# Editing a helical minibinder against the chaperone NapD

The site on NapD, a chaperone from Ferrimonas, posed a problem of mixed chemistry. Its β-strands expose valines and tyrosines among small hydroxyl-bearing residues, with charged side chains around the edges. A binder must cover the nonpolar surface without stranding polar groups away from water or a partner.

Target sequence, possibly a single domain of the protein: MEHEYHVVSLVVHANPDKHQLVVEQLQQLSGAELVTHTKEHKYVVVIEGSTRQQVLDGIEAVQAMNGIVSTTLAYHQVDQLDSENAA

Starting minibinder, 83 residues: SEIRELILEAIEELSEIIIELIDAIEEGGASEEEPEEIVESYREAIEEAMEEFRGDREFLRAVVEFFSIYLLFRIAVREYRNQ

Backbone model:
């Protein structure tokens, strides 16, 4: 069976008063990484997974976070997983 | 390869520049430059590099982050102009 590596990114707009809460929630979400944010609490979040469903679950988790106003799918790429897939 | 490193450095530098432009827009909207032509001049090269360097996770991440930051910029500009 072939394995795939999924990467998606989201542009996230958050409530300015909840920046710390959003950062903490993102740090707790496995497979997700806060890449950067602006002063106005707009964030770029990357979600990785070995299956489409893992990435979809991550997107839903971000959408449900306390303090997040909106999410927009910015980019999606799928690569074939090679012998380095042990992670 | 030297081409991979050059493209990766350019992408990372553009990402940083675009973040600064977003911050400037959000602080008062005073951005005279729109990076769209610069981004579009790189788009074909980036897409070709993505095919050449398939499986390169670091390169893929940098490209994904770059286009995401550019989308964030376009959103910020639209929001500023609509106010």
């Amino acid at each position: 069976m072939e394995h795939e590596y999924h990467v998606v990114s989201l542009v996230v707009h958050a409530n300015p008063d909840k920046h710390q809460l959003v950062v903490e929630q993102l740090q707790q979400l496995s497979g997700a990484e806060l890449v950067t944010h602006t002063k106005e609490h707009k964030y770029v979040v990357v979600i990785e997974g070995s299956t489409r469903q893992q990435v979809l679950d991550g997107i839903e988790a971000v959408q449900a976070m306390n303090g997040i106003v909106s999410t927009t799918l910015a980019y999606h790429q799928v690569d074939q997983l090679d012998s380095e897939n042990a992670a | 390869s030297e081409i991979r490193e050059l493209i990766l450095e350019a992408i990372e530098e553009l990402s940083e520049i675009i973040i600064e432009l977003i911050d400037a827009i959000e602080e008062g909207g005073a951005s005279e430059e729109e990076p769209e032509e610069i981004v579009e001049s790189y788009r074909e090269a980036i897409e070709e590099a993505m095919e050449e360097f398939r499986g390169d996770r670091e390169f893929l991440r940098a490209v994904v982050e770059f286009f995401s930051i550019y989308l964030l910029f376009r959103i910020a500009v639209r929001e500023y102009r609509n106010q």

All structures and binding effects described here were predicted, not measured. A script chose the edits, and each design was compared with the working design, the best one up to that point.

## E2R/Y70R

Binder residues E2 in helix 1 and Y70 in helix 3 had no lasting contact with the target. Predicted binding was essentially unchanged, and the edits were not kept. Neither arginine engaged the target, which probably explains the indifference.

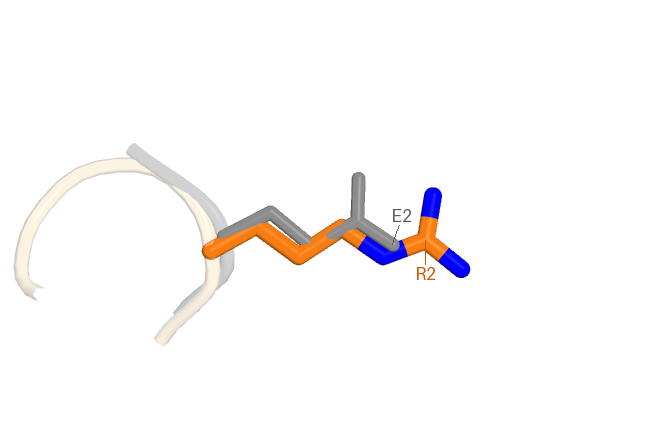
E2R, with the old binder laid onto the new pose and no target residue near enough to draw; close-ups show old side chains in gray, new ones in orange and target residues in blue. The close-ups each come from a single predicted structure, whose polar contacts are dashed; the discussion ignores those that don't recur across predictions.

## D23R/E26L

In binder helix 1, D23 grazed target T38 and K39. Binder E26 hydrogen-bonded to target T38 and the E40 backbone and formed a salt bridge with K42. The pair was predicted to weaken binding and was discarded. No reliable pose emerged. Losing the polar contacts of E26 was a plausible cause, but the edits were not separated.

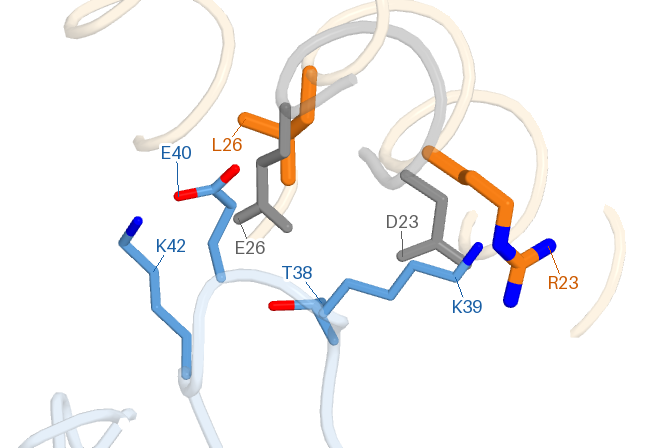
D23R/E26L with target T38, K39, E40 and K42.

## V64A

Binder V64, in helix 3, rested against target V7, S9 and Y75. The predicted effect of alanine was neutral, so valine stayed. A64 still touched target Y75 and made a backbone hydrogen bond to S9, while binder E26 lost its hydrogen bonds. These changes may have offset each other.

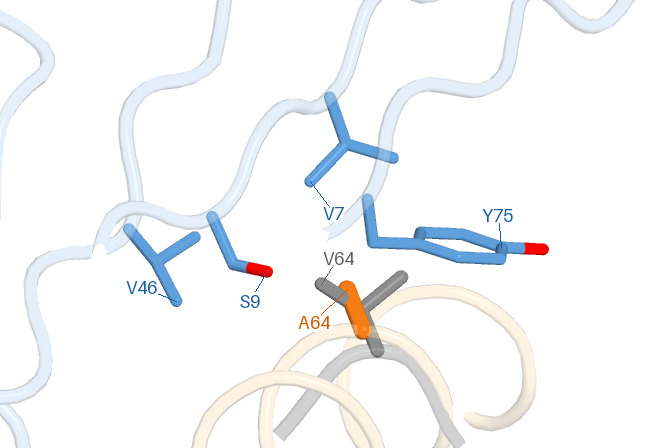
V64A with target V7, S9, V46 and Y75.

## D23E/R61N

Binder D23 lay at the fringe of target T38 and K39, while R61 in helix 3 formed salt bridges with target E33 and E48 and touched V46. The predicted effect was negative, and both edits were dropped. The binder could not be placed confidently. Asparagine may have been too short to cover this patch, although D23E could also have contributed.

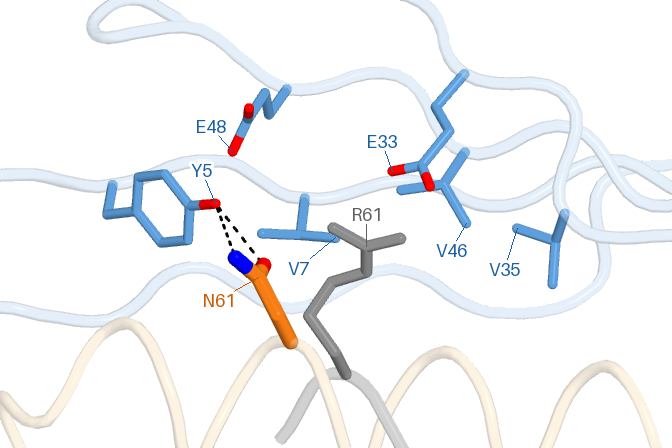
R61N with target Y5, V7, E33, V35, V46 and E48.

## F67M

Binder F67, in helix 3, lay against target Y75. Methionine left predicted binding about the same and was not adopted. It reached the same tyrosine, suggesting that a flexible nonpolar chain could stand in for the ring, though some helix 1 contacts disappeared.

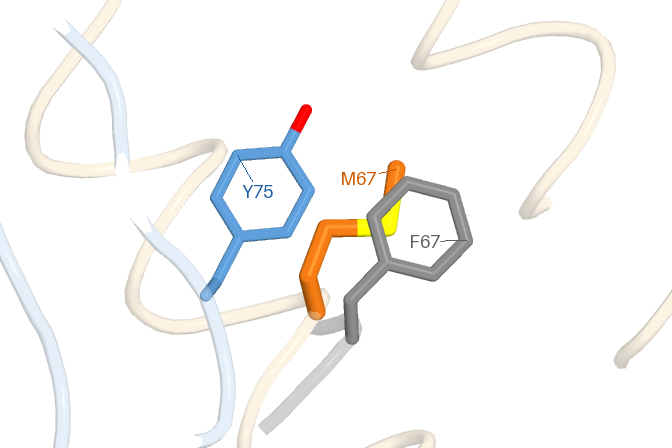
F67M with target Y75.

## E51K

Binder E51, in helix 2, had no consistent target partner. Reversing its charge had no appreciable predicted effect, and the working design stood. K51 also stayed clear of the target, and the lost contact between binder L72 and target T38 apparently mattered little.

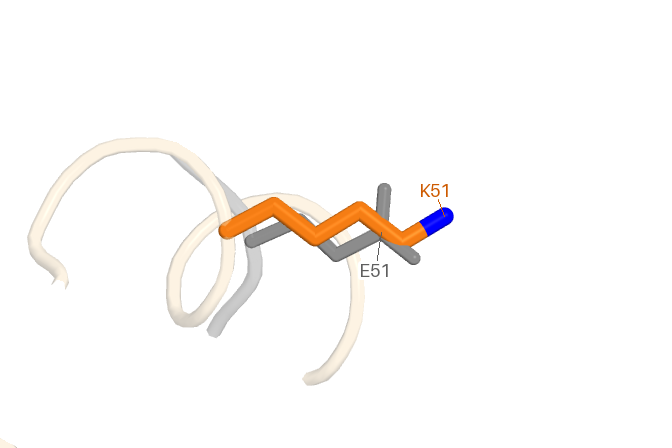
E51K, with no target residue near enough to draw.

## G29E

Binder G29 sat in a loop without persistent target contacts. Glutamate was predicted neither to strengthen nor to weaken binding and was not retained. It found no partner either, consistent with a position outside the interface.

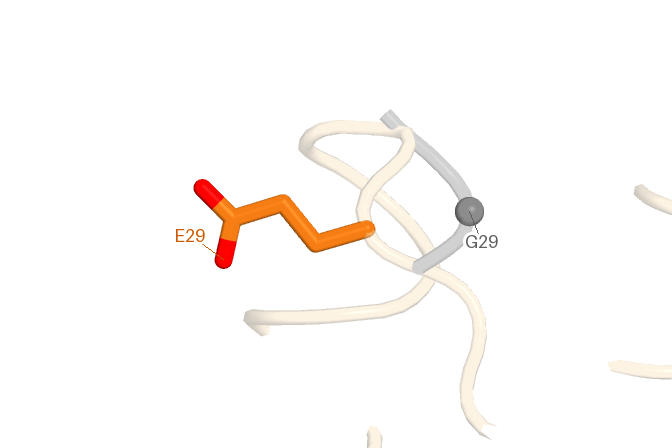
G29E, with the old binder laid onto the new pose and no target residue within drawing range.

## E26R

Binder E26 paired with target K42 and hydrogen-bonded to T38 and the E40 backbone, but also sat near the negative charge of E40. Arginine was predicted to diminish binding, so glutamate stayed. R26 gained a salt bridge to target E40, lost the hydrogen bonds and brought a positive charge close to K42. The exchange probably cost more than it supplied.

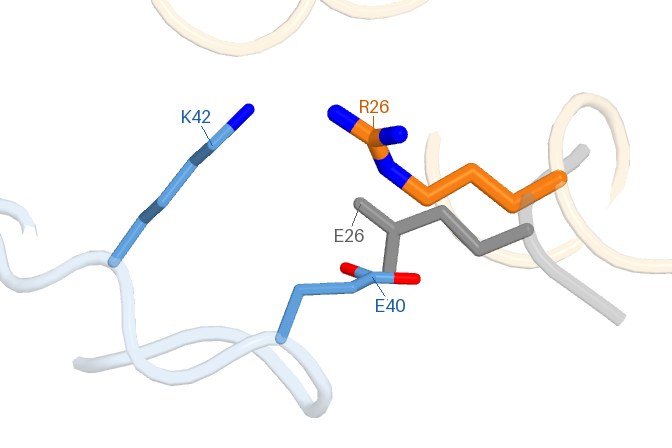
E26R with target E40 and K42, the old binder laid onto the new pose.

## R61K

Binder R61 bridged target E33 and E48 and contacted V46. With lysine, predicted binding held steady, and the edit was set aside. K61 kept only the salt bridge to target E33, implying that pairing with E48 was dispensable.

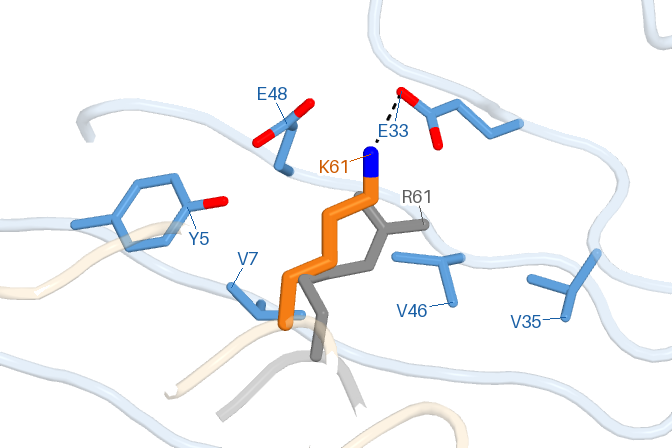
R61K with target Y5, V7, E33, V35, V46 and E48.

## R61Y/S68G

In helix 3, binder R61 paired with target E33 and E48, while binder S68 hydrogen-bonded to target S9 and touched V44. Together the edits were predicted to strengthen binding, and this became the working design.

Y61 lay against target V7 and E48. The backbones of binder G68 and V64 hydrogen-bonded to target S9, and V64 also reached target V8. Glycine may have let the helix settle closer to the sheet while tyrosine covered nonpolar surface, but neither edit was tested alone.

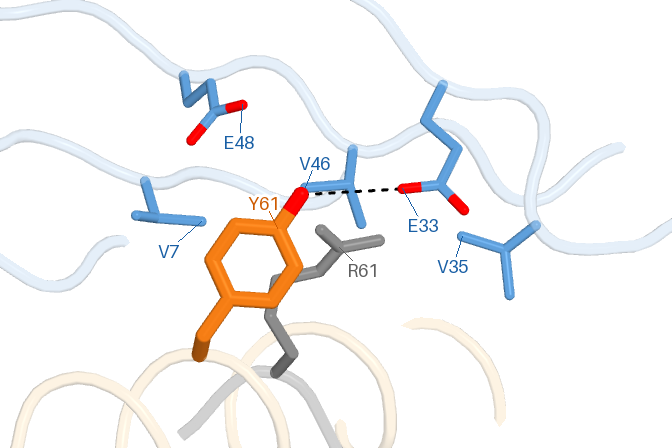
R61Y with target V7, E33, V35, V46 and E48.

## L71R/L72D

In helix 3, binder L71 covered target V11, T72 and A74, and binder L72 covered target V11, T38, K42 and V44. The predicted effect was strongly negative, and the leucines were retained. No dependable pose was found. Burying charges against this largely nonpolar patch would probably carry a heavy cost in lost hydration.

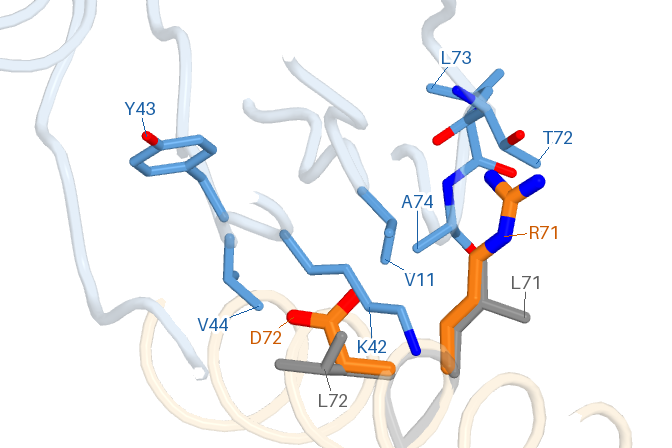
L71R/L72D laid onto the earlier design's pose, with target V11, K42, Y43, V44, T72, L73 and A74.

## E27D

Binder E27, in helix 1, only brushed target K39 in the working design. Shortening it to aspartate was predicted to boost binding, and the edit was carried forward. D27 formed a salt bridge with target K39. Binder I75 gained contact with target K42, while binder I22 lost target T38. Since the charge was unchanged, better placement of the carboxylate was a likely explanation.

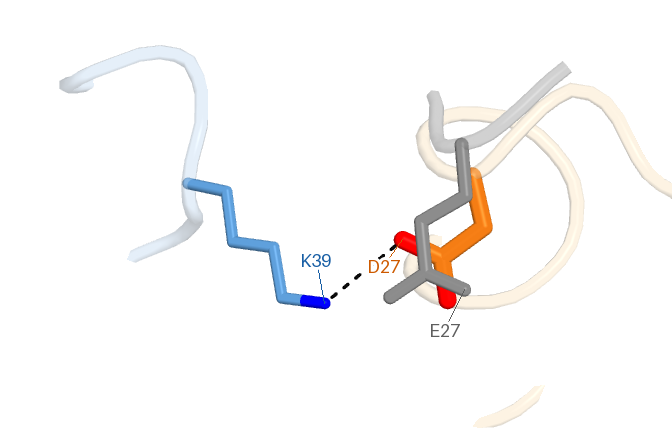
E27D with target K39.

## G55H/V64A

Binder loop residue G55 made a backbone hydrogen bond to target D79. Binder V64 contacted target V7, V8, S9 and Y75, with its backbone bonded to S9. The predicted effect was positive, and both edits entered the working design.

H55 hydrogen-bonded to target D79 and rested against it. A64 kept the backbone bond and touched target V7, V46 and Y75, while binder V63 also reached Y75. The earlier neutrality of V64A hinted at a role for histidine, but the surrounding residues had since changed, so the gain could be assigned only to the pair.

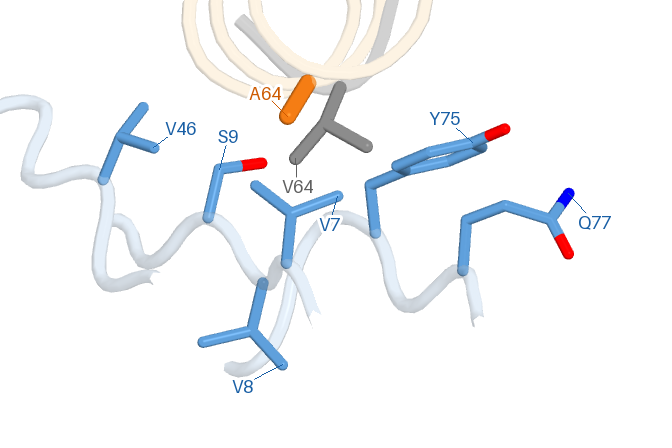
V64A with target V7, V8, S9, V46, Y75 and Q77.

## D27E/F67H

Binder D27 paired with target K39, and binder F67 leaned on target Y75. This design was predicted to weaken binding and was rejected. E27 kept the salt bridge and H67 kept the tyrosine contact, so contacts alone did not explain the loss. Undoing the favorable E27D edit probably contributed, and the more polar histidine may have suited the tyrosine less well.

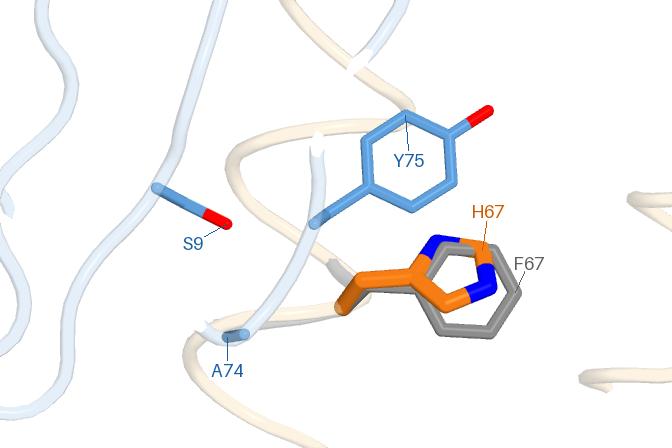
F67H with target S9, A74 and Y75.

## M50F/E51K

In helix 2, binder M50 touched target Y75, whereas E51 had no regular partner. Predicted binding scarcely moved, and neither edit was kept. F50 contacted target Q77 instead, perhaps an even trade, and K51 again remained unengaged.

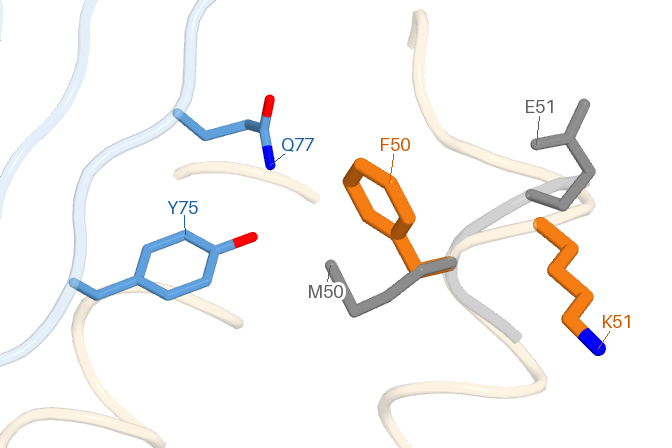
M50F/E51K with target Y75 and Q77.

## R54M/L60I

Binder loop residue R54 skimmed target D79, and L60 in helix 3 sat against target Y5 and Q77. The edits were predicted to diminish binding greatly and were discarded. The binder adopted a different pose, with M54 on target T38 and I60 on target V11, K42 and V44. The β-branched isoleucine may have fitted the original site poorly, though its role was not isolated.

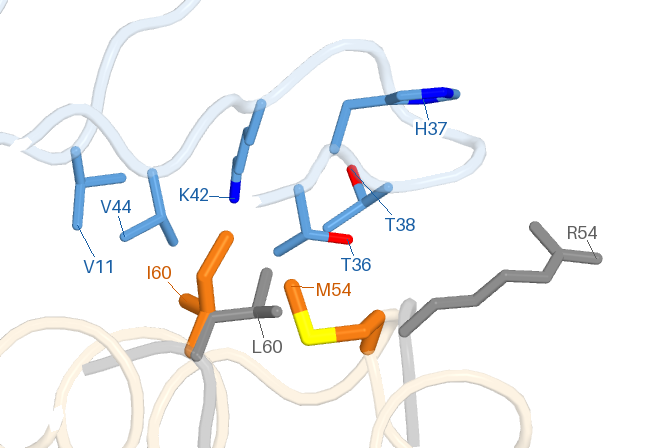
R54M/L60I with target V11, T36, H37, T38, K42 and V44, the old binder laid onto the new pose.

## R57I/I69L

In helix 3, binder R57 lay on target Y5 and formed a salt bridge with D79, while binder I69 lightly touched target V35, T36 and V44. A large negative effect was predicted, leaving the working design unchanged. The pose shifted, placing I57 marginally against target H13 and L69 on target Y75. Loss of the arginine's contacts may have unseated the helix, but either edit could have been responsible.

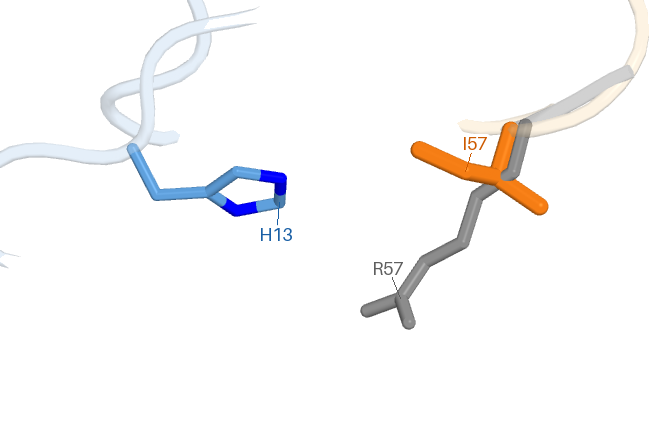
R57I with target H13, the old binder laid onto the new pose.

## The final design

The best design combined E27D/G55H/R61Y/V64A/S68G. These edits were predicted to strengthen binding greatly over the start, and the interface was modelled with confidence.

Final sequence: SEIRELILEAIEELSEIIIELIDAIEDGGASEEEPEEIVESYREAIEEAMEEFRHDREFLYAVAEFFGIYLLFRIAVREYRNQ

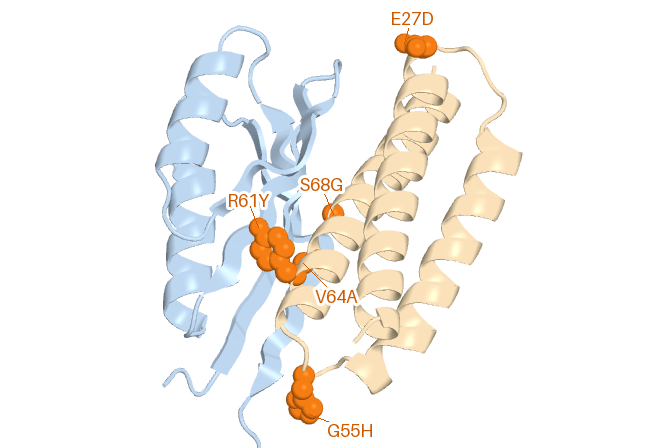
The final complex, with the target in pale blue, the binder in pale orange and side chains that differ from the start as orange spheres.

## What NapD wants from a binder

The predictions favored a helix lying close along the sheet. Small binder residues, A64 and G68, accompanied backbone hydrogen bonds to target S9, although each gave a gain only alongside another edit. Larger nonpolar side chains flanked them: binder L71, L72 and I75 around target V11, phenylalanine or methionine at 67 against target Y75, and L60 against target Y5 and Q77. Binder Y61 covered target V46 and E48 and, in the final model, hydrogen-bonded to E33.

At the edges, the predictions favored complementary polar groups: binder D27 with target K39, binder E79 with target K42, and binder H55 and R57 with target D79. Glutamate was preferred to arginine at binder position 26.

The predictions argued most strongly against charging the leucine pair at binder positions 71 and 72, and against R54M/L60I and R57I/I69L, which displaced the binder. Charge changes away from the interface offered no predicted benefit.